# Mutating a nanobody against a polymerase beta nucleotidyltransferase domain-containing protein

The target was a polymerase beta nucleotidyltransferase domain-containing protein from Eubacteriales.

Target sequence (possibly a single domain): MIFDNKALDFGFIRERLKTLPLSLEPFNQQISAVILFGSLVMGKETPLSDVDLAILYRRNLDNDELARVHSHVYGIITDLLETDDIDLINLNTAPLSMKYGAIKQSKILLLNNRKEYIDFWEQTVKQYLDFKPLLDECNKTLLETLAGRAVHG

Starting nanobody, numbered sequentially rather than by an antibody scheme: EVQLVESGGGVVQPGGSLRLSCAASGFTISGSSMYWYRQAAGIERELIASILRSGSISYADSVKGRFTISRDNSENTMYLQMNSLRAEDTGLYYCVKVTFVIDDDGNASLELHWGQGTLVTVSS

Here is the predicted structure of the unmutated complex.
Amino acid sequence: MIFDNKALDFGFIRERLKTLPLSLEPFNQQISAVILFGSLVMGKETPLSDVDLAILYRRNLDNDELARVHSHVYGIITDLLETDDIDLINLNTAPLSMKYGAIKQSKILLLNNRKEYIDFWEQTVKQYLDFKPLLDECNKTLLETLAGRAVHG
Amino acid sequence: EVQLVESGGGVVQPGGSLRLSCAASGFTISGSSMYWYRQAAGIERELIASILRSGSISYADSVKGRFTISRDNSENTMYLQMNSLRAEDTGLYYCVKVTFVIDDDGNASLELHWGQGTLVTVSS
Repeated sequence: MIFDNKALDFGFIRERLKTLPLSLEPFNQQISAVILFGSLVMGKETPLSDVDLAILYRRNLDNDELARVHSHVYGIITDLLETDDIDLINLNTAPLSMKYGAIKQSKILLLNNRKEYIDFWEQTVKQYLDFKPLLDECNKTLLETLAGRAVHG
Repeated sequence: EVQLVESGGGVVQPGGSLRLSCAASGFTISGSSMYWYRQAAGIERELIASILRSGSISYADSVKGRFTISRDNSENTMYLQMNSLRAEDTGLYYCVKVTFVIDDDGNASLELHWGQGTLVTVSS
């Protein structure tokens, strides 16, 4: 059994991500936002970590066009980062827990439509708050805030 | 600093009414998404009403038609008018603000700001 054990150079990846807006310029009319999330944002990356990226597309794309654009963008990003150890999430179709996990703590790499992205945040949070909490950290923060205000307030 | 102070809770008989207030400071409520939550003893917290930045309003099915959320931008205060109160409406009521923080480097995070809560008791 042979493992490909080439570790990612996250310093290189972070530097290449700075030019992501230029690489995706041909898709400025299809992409509302691109964000980095996961271990790289939290400073908890390991050699086995992949690069977690998420994209919000403009609302006017049909499913076929969205699929073509998403596939093309994936290729551009793998070329830019010189690796296919990436996870590229389509926020338009992602499950709610994944949407919330991606926006909870992130770095915005490209923001073409601020209003649409803020609306997406607002709706994701509203939907998430309508369901039982899925993340221990969110529940812990809520309980600590309530306890702190009751004691210190 | 973001602060939320709830008031207007108290003891009321079934069928009665109360008006809760959430006085906000450190931000302008007219441009914010705000929520009312309640928690009864031994029960999970329930989102009961929301008013979004856009002005869009929604209610939980359990309170729809009885509760009305509103805000007064001149007083920087959100309200919850509670009519036709029932025993199951007893609980600690909180207002909540969700803040989307984006710094100059593009770092973004979600913050929840909660008030201290105000107690509503509906007793027969």

All structures and changes in binding described here were predicted, and none was measured.

## N107I

The first mutant, N107I in CDR3, was a poorer predicted binder than the starting nanobody, which remained the template (the best design so far). Asn107 had only grazed Ser106 and Lys107 of the target, yet with isoleucine the nanobody could not be placed reliably. Such light contacts did not by themselves explain the decline.

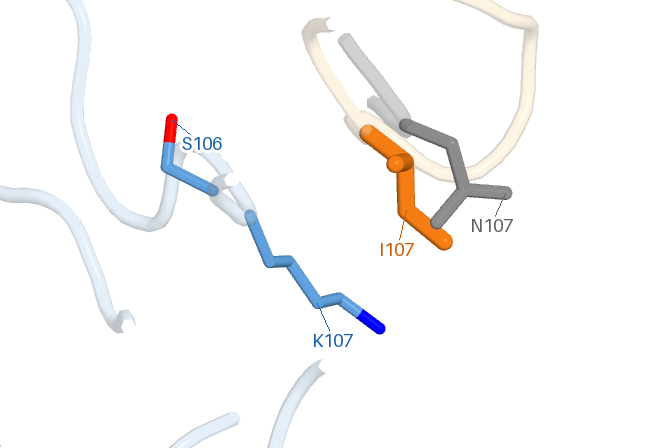
N107I beside target Ser106 and Lys107, with the old side chain in gray, the new one in orange and target residues in blue. Here and below, any dashes link polar atoms that lie close in one sampled model; the text follows the consensus of the predictions, so the two can differ.

## F100P

F100P in CDR3 left computed binding about where it was and was not kept. Phe100 had rested against Trp121 and Val125 on a target helix. The smaller proline retained Trp121 but lost Val125, and the nanobody shifted. A large aromatic ring was apparently dispensable here.

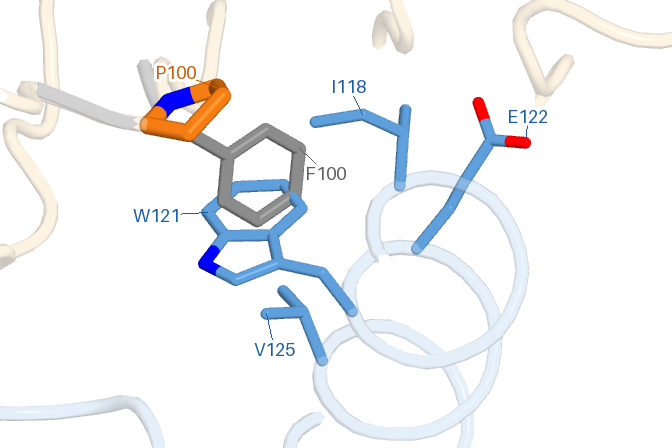
F100P with target Ile118, Trp121, Glu122 and Val125.

## S109G

The CDR3 mutation S109G was computed to be roughly neutral, so the template stood. Ser109 had brushed target Lys104 and Trp121. In a shifted pose, glycine lay lightly against these and also Ile103 and Gln105, suggesting that the serine hydroxyl had contributed little.

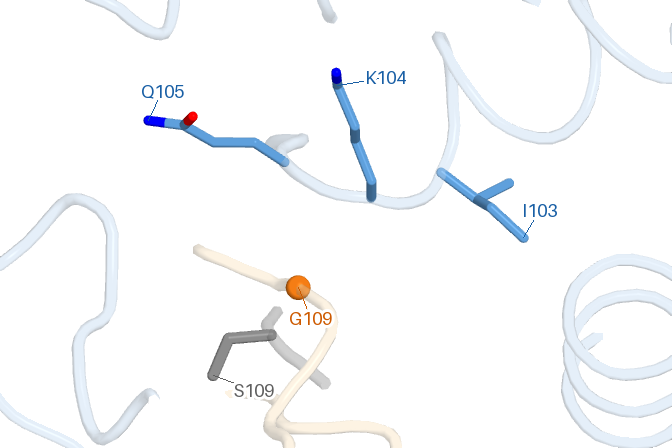
S109G near target Ile103, Lys104 and Gln105.

## I57T+F100P

I57T+F100P was predicted to improve binding and became the template. Position 57 in CDR2 made no lasting contact with the target as either isoleucine or threonine. Pro100 again kept target Trp121 and gave up Val125, and the pose moved.

Since F100P alone had been neutral, the comparison pointed to I57T, acting either alone or together with the proline. The contacts did not reveal how it helped.

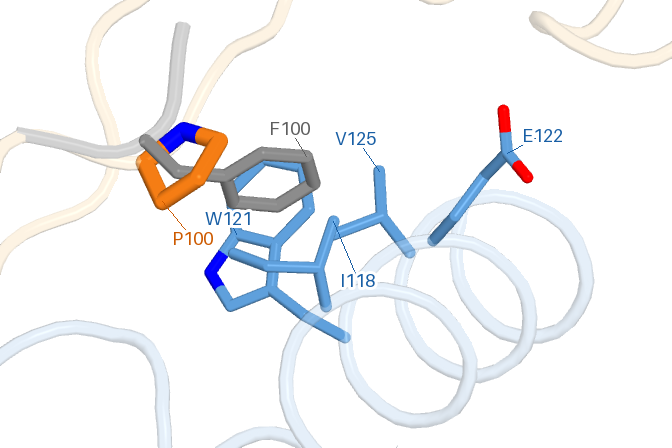
F100P from the double mutant, with target Ile118, Trp121, Glu122 and Val125.

## L110D

Computed binding went down sharply with L110D in CDR3, and the mutant was discarded. Leu110 had nestled against target Tyr100 and Trp121 while forming a main-chain hydrogen bond with target Lys104. The aspartate mutant gave no trustworthy model of the complex. A likely reason was that a carboxylate is costly to strip of water and replaces leucine poorly against aromatic rings.

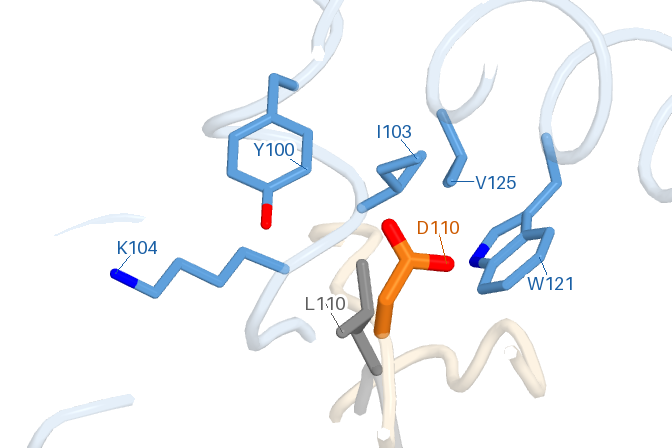
L110D laid onto the template's pose, among target Tyr100, Ile103, Lys104, Trp121 and Val125.

## L52Y+T99W

L52Y+T99W was computed to be strongly unfavorable and was dropped. Leu52 in CDR2 had lain against target Glu122 and Lys126, whose side chains offer nonpolar stems beneath their charged tips. Thr99 in CDR3 had just reached target Trp121. With both binder residues enlarged, the binding mode became uncertain. Crowding was plausible, but neither mutation could be singled out.

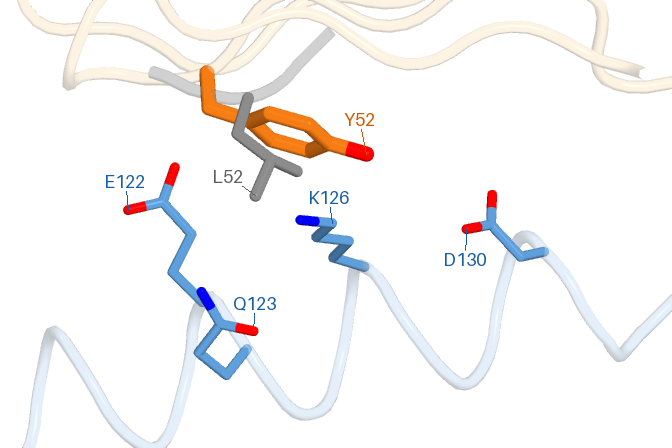
L52Y with target Glu122, Gln123, Lys126 and Asp130.

## R53Y+S58A

The CDR2 pair R53Y+S58A was predicted to diminish binding greatly, leaving the template unchanged. Arg53 had formed salt bridges with target Asp119 and Glu122, plus a hydrogen bond from its backbone to Glu122. Ser58 had only skimmed target Lys126. No dependable pose emerged for the mutant. Loss of the positive charge was the natural suspect, although this pair alone could not establish that.

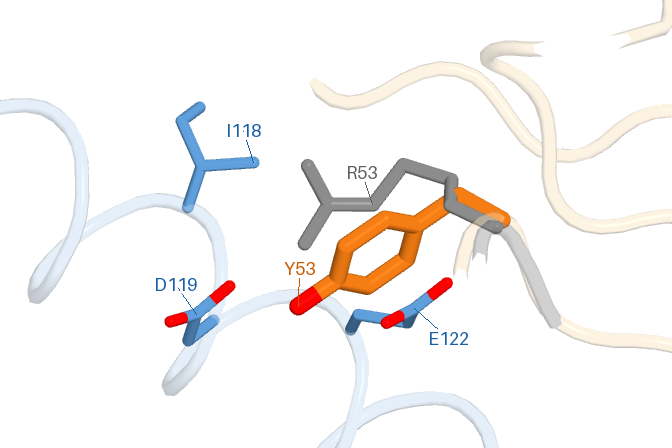
R53Y laid onto the template's pose, facing target Ile118, Asp119 and Glu122.

## I102V

I102V in CDR3 made a much poorer predicted binder and was set aside. Ile102 had sat against target Ile108 and Tyr117, whereas the valine mutant could not be positioned with confidence. Valine is just one methylene smaller, so this hydrophobic contact may have depended on the full reach of isoleucine.

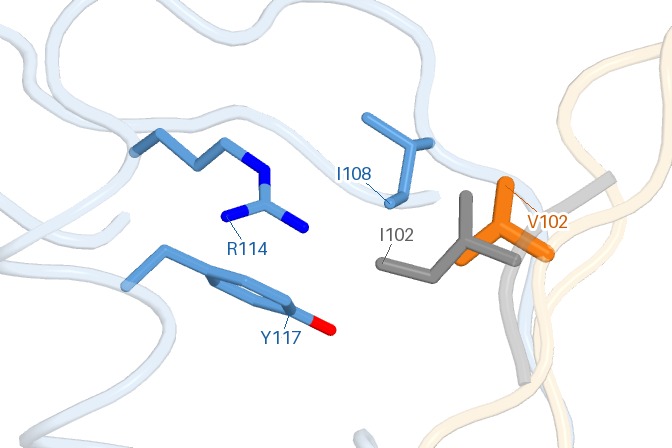
I102V with target Ile108, Arg114 and Tyr117.

## T99A

With T99A, computed binding went up, and the mutation joined I57T+F100P in the template. Threonine and alanine alike made only glancing contact with target Trp121. Elsewhere, binder Leu47 lost its contact with target Asp130, and binder Val98 lost target Val125.

These changes did not account for the gain. A small residue at 99 may have suited the conformation of CDR3, an idea compatible with the decline of the earlier pair containing T99W.

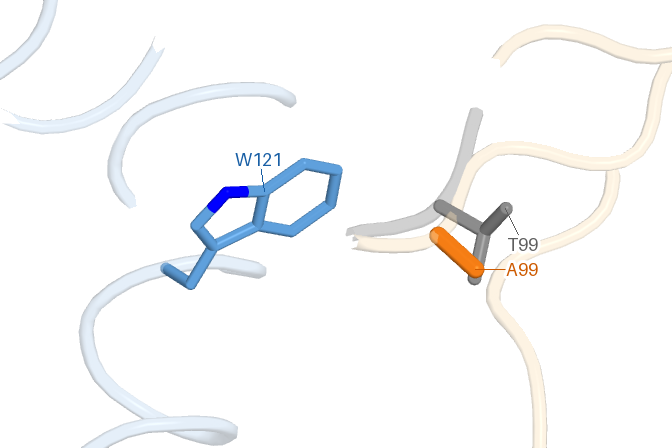
T99A next to target Trp121.

## V98E+G106W

V98E+G106W, both in CDR3, was predicted to impair binding severely and was not adopted. Val98 had leaned on target Trp121, while Glu98 met Val125 in an altered pose. Trp106 preserved the main-chain hydrogen bond from Gly106 to target Ile108 and added packing against target Ile108 and Leu111. Binder Asp105 gained a backbone hydrogen bond to target Lys107, but binder Arg53 lost its packing against target Glu122.

New contacts thus did not guarantee a better prediction. The cost could have come from placing a charge on a nonpolar patch, from replacing a flexible glycine, or from both.

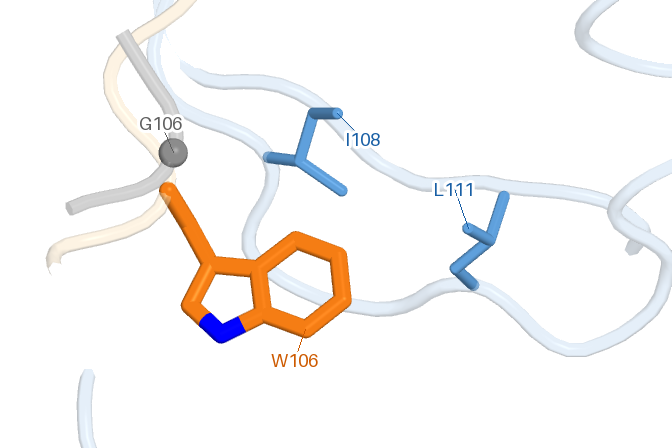
G106W with target Ile108 and Leu111.

## Y35R

The CDR1 mutation Y35R was computed to be highly unfavorable, and the template was retained. Tyr35 had been in marginal contact with target Val125 and Lys126, and the arginine mutant had no well-defined placement. Arginine may have been repelled by that lysine, while also removing a ring suited to the nonpolar surface beside it.

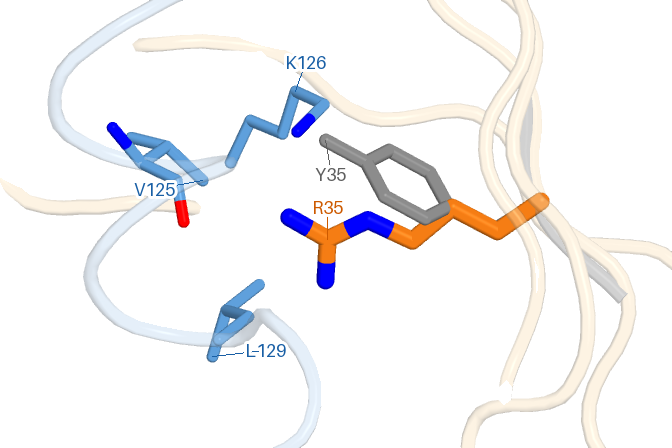
Y35R laid onto the template's pose, near target Val125, Lys126 and Leu129.

## G106I

G106I sent computed binding far down and was rejected. Gly106 had been hydrogen bonded to target Ile108, backbone to backbone, but the mutant complex was too uncertain to interpret. Glycine adopts backbone angles that are difficult for other residues, and CDR3 may have needed that freedom. This would also fit the decline of V98E+G106W, although the hydrogen bond survived there.

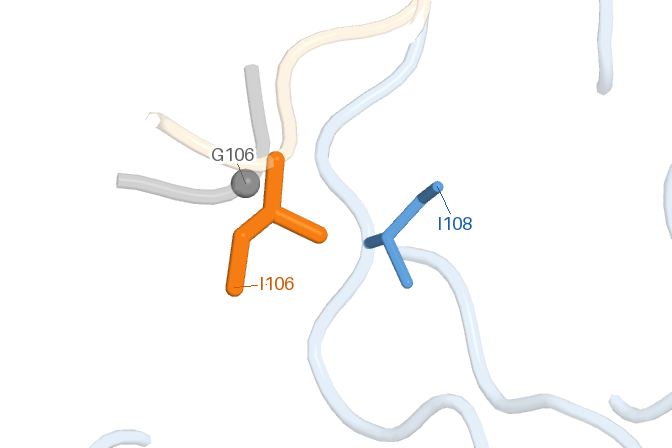
G106I beside target Ile108.

## R53Y

On its own, R53Y again produced a far poorer predicted binder and was not carried forward. In the current template, Arg53 had lain along target Ile118 and Glu122, paired its charge with Asp119 and Glu122, and hydrogen bonded to Glu122 through its backbone. The tyrosine mutant yielded no credible pose.

R53Y was therefore enough for a large predicted loss without S58A, probably because a neutral ring could not replace a cation between acidic side chains.

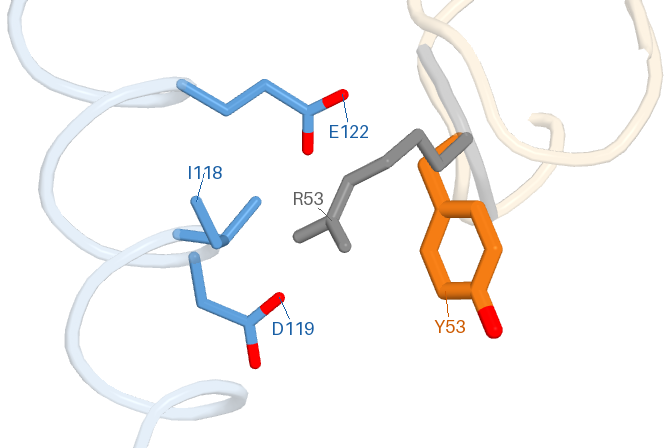
The single mutation R53Y laid onto the template's pose, with target Ile118, Asp119 and Glu122.

## A108V

A108V in CDR3 was predicted to boost binding and was added to the template. Like alanine, valine formed a main-chain hydrogen bond with target Ser106 and pressed against target Ile108. Farther away, binder Tyr35 now settled against target Lys126, and framework Leu47 regained target Asp130.

Valine favors an extended backbone and offers more nonpolar surface, so it may have steadied the pairing of CDR3 with the target strand.

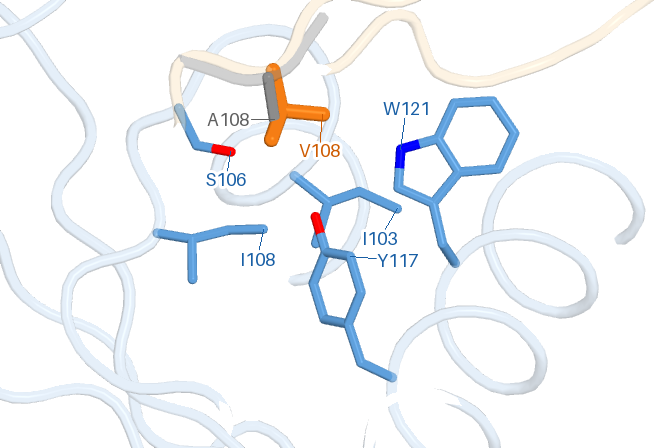
A108V among target Ile103, Ser106, Ile108, Tyr117 and Trp121.

## D105E

Predicted binding was essentially unchanged by D105E in CDR3, which was not retained. Both acids made only faint contact with target Lys107, and the mutant lost the packing of binder Tyr35 against target Lys126. Lengthening the side chain created no salt bridge to the nearby lysine.

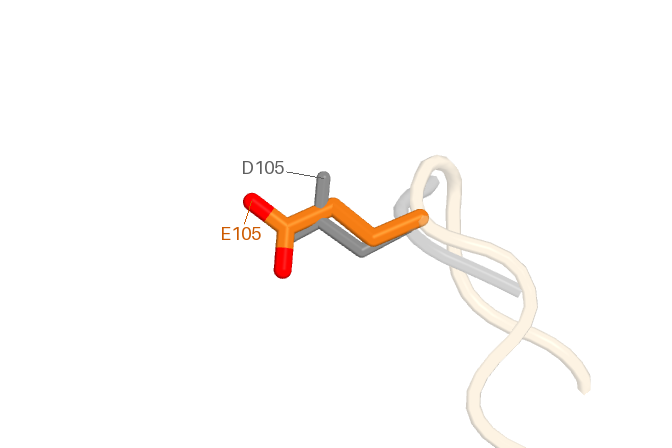
D105E, with no target residue close enough to be drawn.

## S58W

S58W in CDR2 was predicted to impair binding heavily, so the template kept its serine. That residue had scarcely met target Lys126, and with tryptophan no reliable arrangement of the complex was found. The bulky indole may not have fitted, since a light contact need not mean spare room.

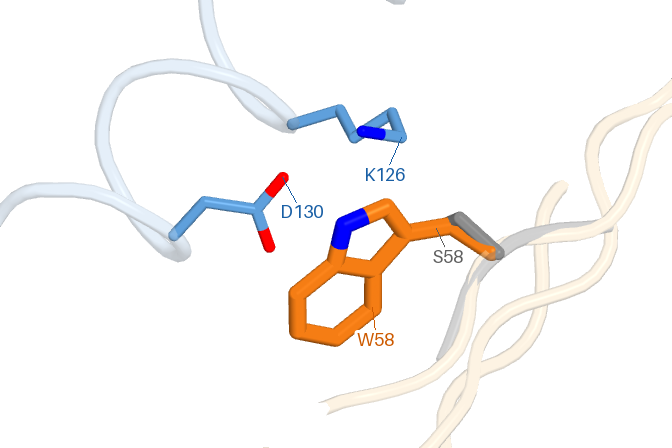
S58W laid onto the template's pose, near target Lys126 and Asp130.

## I102V on the later template

Repeated with T99A+A108V now present, I102V was once more computed to be very unfavorable and was discarded. Ile102 had been seated against target Ile108, whereas Val102 held no persistent contact with the target. Similar results in two backgrounds strengthened the inference that side-chain reach mattered here.

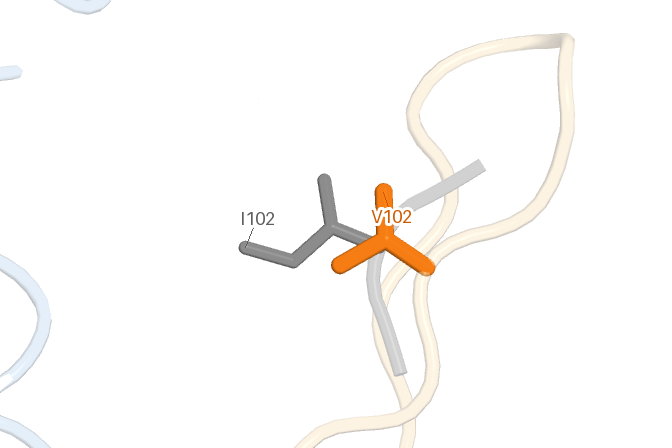
I102V with the old binder laid onto the new pose and no target residue near enough to be drawn.

## N107Y

N107Y was a comparable predicted binder to the template and did not replace it. Where Asn107 had grazed target Ser106 and Lys107, tyrosine made fuller contact with target Val41 and Lys107. Binder Tyr35 meanwhile lost its packing against target Lys126, possibly offsetting any gain.

Because tyrosine was tolerated, size alone could not explain the earlier N107I result. The branching of isoleucine close to the backbone, or its lack of a polar group, may have mattered more.

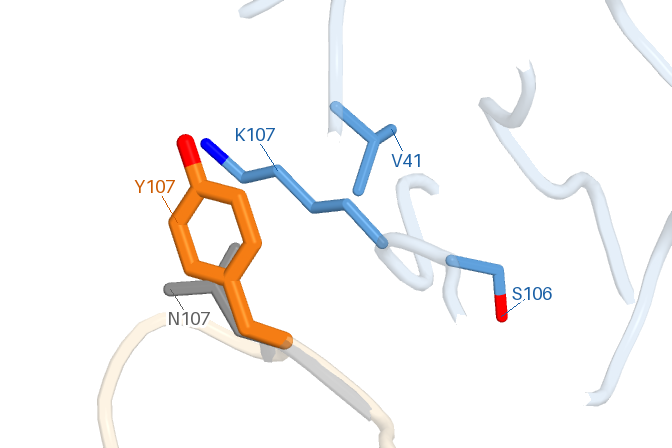
N107Y with target Val41, Ser106 and Lys107.

## The final design: I57T+T99A+F100P+A108V

The best design carried I57T+T99A+F100P+A108V. It was a far better predicted binder than the starting nanobody, and its interface was modelled with confidence.

Final sequence: EVQLVESGGGVVQPGGSLRLSCAASGFTISGSSMYWYRQAAGIERELIASILRSGSTSYADSVKGRFTISRDNSENTMYLQMNSLRAEDTGLYYCVKVAPVIDDDGNVSLELHWGQGTLVTVSS

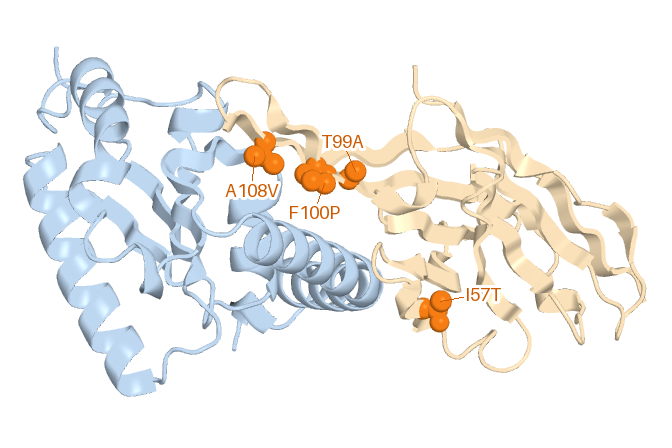
The whole final complex, with the target in pale blue, the binder in pale orange and the side chains that differ from the start as orange spheres.

## What the predictions favored against this target

The predictions favored a CDR3 that paired with the target backbone, with binder Gly106, Val108 and Leu110 hydrogen bonded to target Ile108, Ser106 and Lys104, respectively. Nonpolar side chains surrounded this pairing. Binder Ile102 and Val108 covered target Ile108, binder Val98 and Pro100 met target Trp121, and binder Leu110 lay among target Tyr100, Trp121 and Val125. Of the binder residues compared, the preferred ones were isoleucine at 102, glycine at 106, valine at 108 and leucine at 110, while 100 accepted either phenylalanine or proline.

Along the target helix, the models favored a positive charge at binder position 53, where arginine bridged target Asp119 and Glu122. Binder Ser33 added a hydrogen bond to that glutamate. Binder Leu52, Tyr35 and Leu47 laid aliphatic or aromatic surface along target Glu122, Lys126, Leu129 and Asp130. Smaller residues with little or no target contact also helped the prediction: Ala99 and, alongside Pro100, Thr57.

The predictions argued against putting a charge in place of binder Leu110 or Tyr35, removing the charge of Arg53, shortening Ile102, adding bulk at Ser58 or Gly106, and placing isoleucine at 107. L52Y+T99W and V98E+G106W were disfavored as pairs, whereas S109G, D105E and N107Y were tolerated without predicted benefit.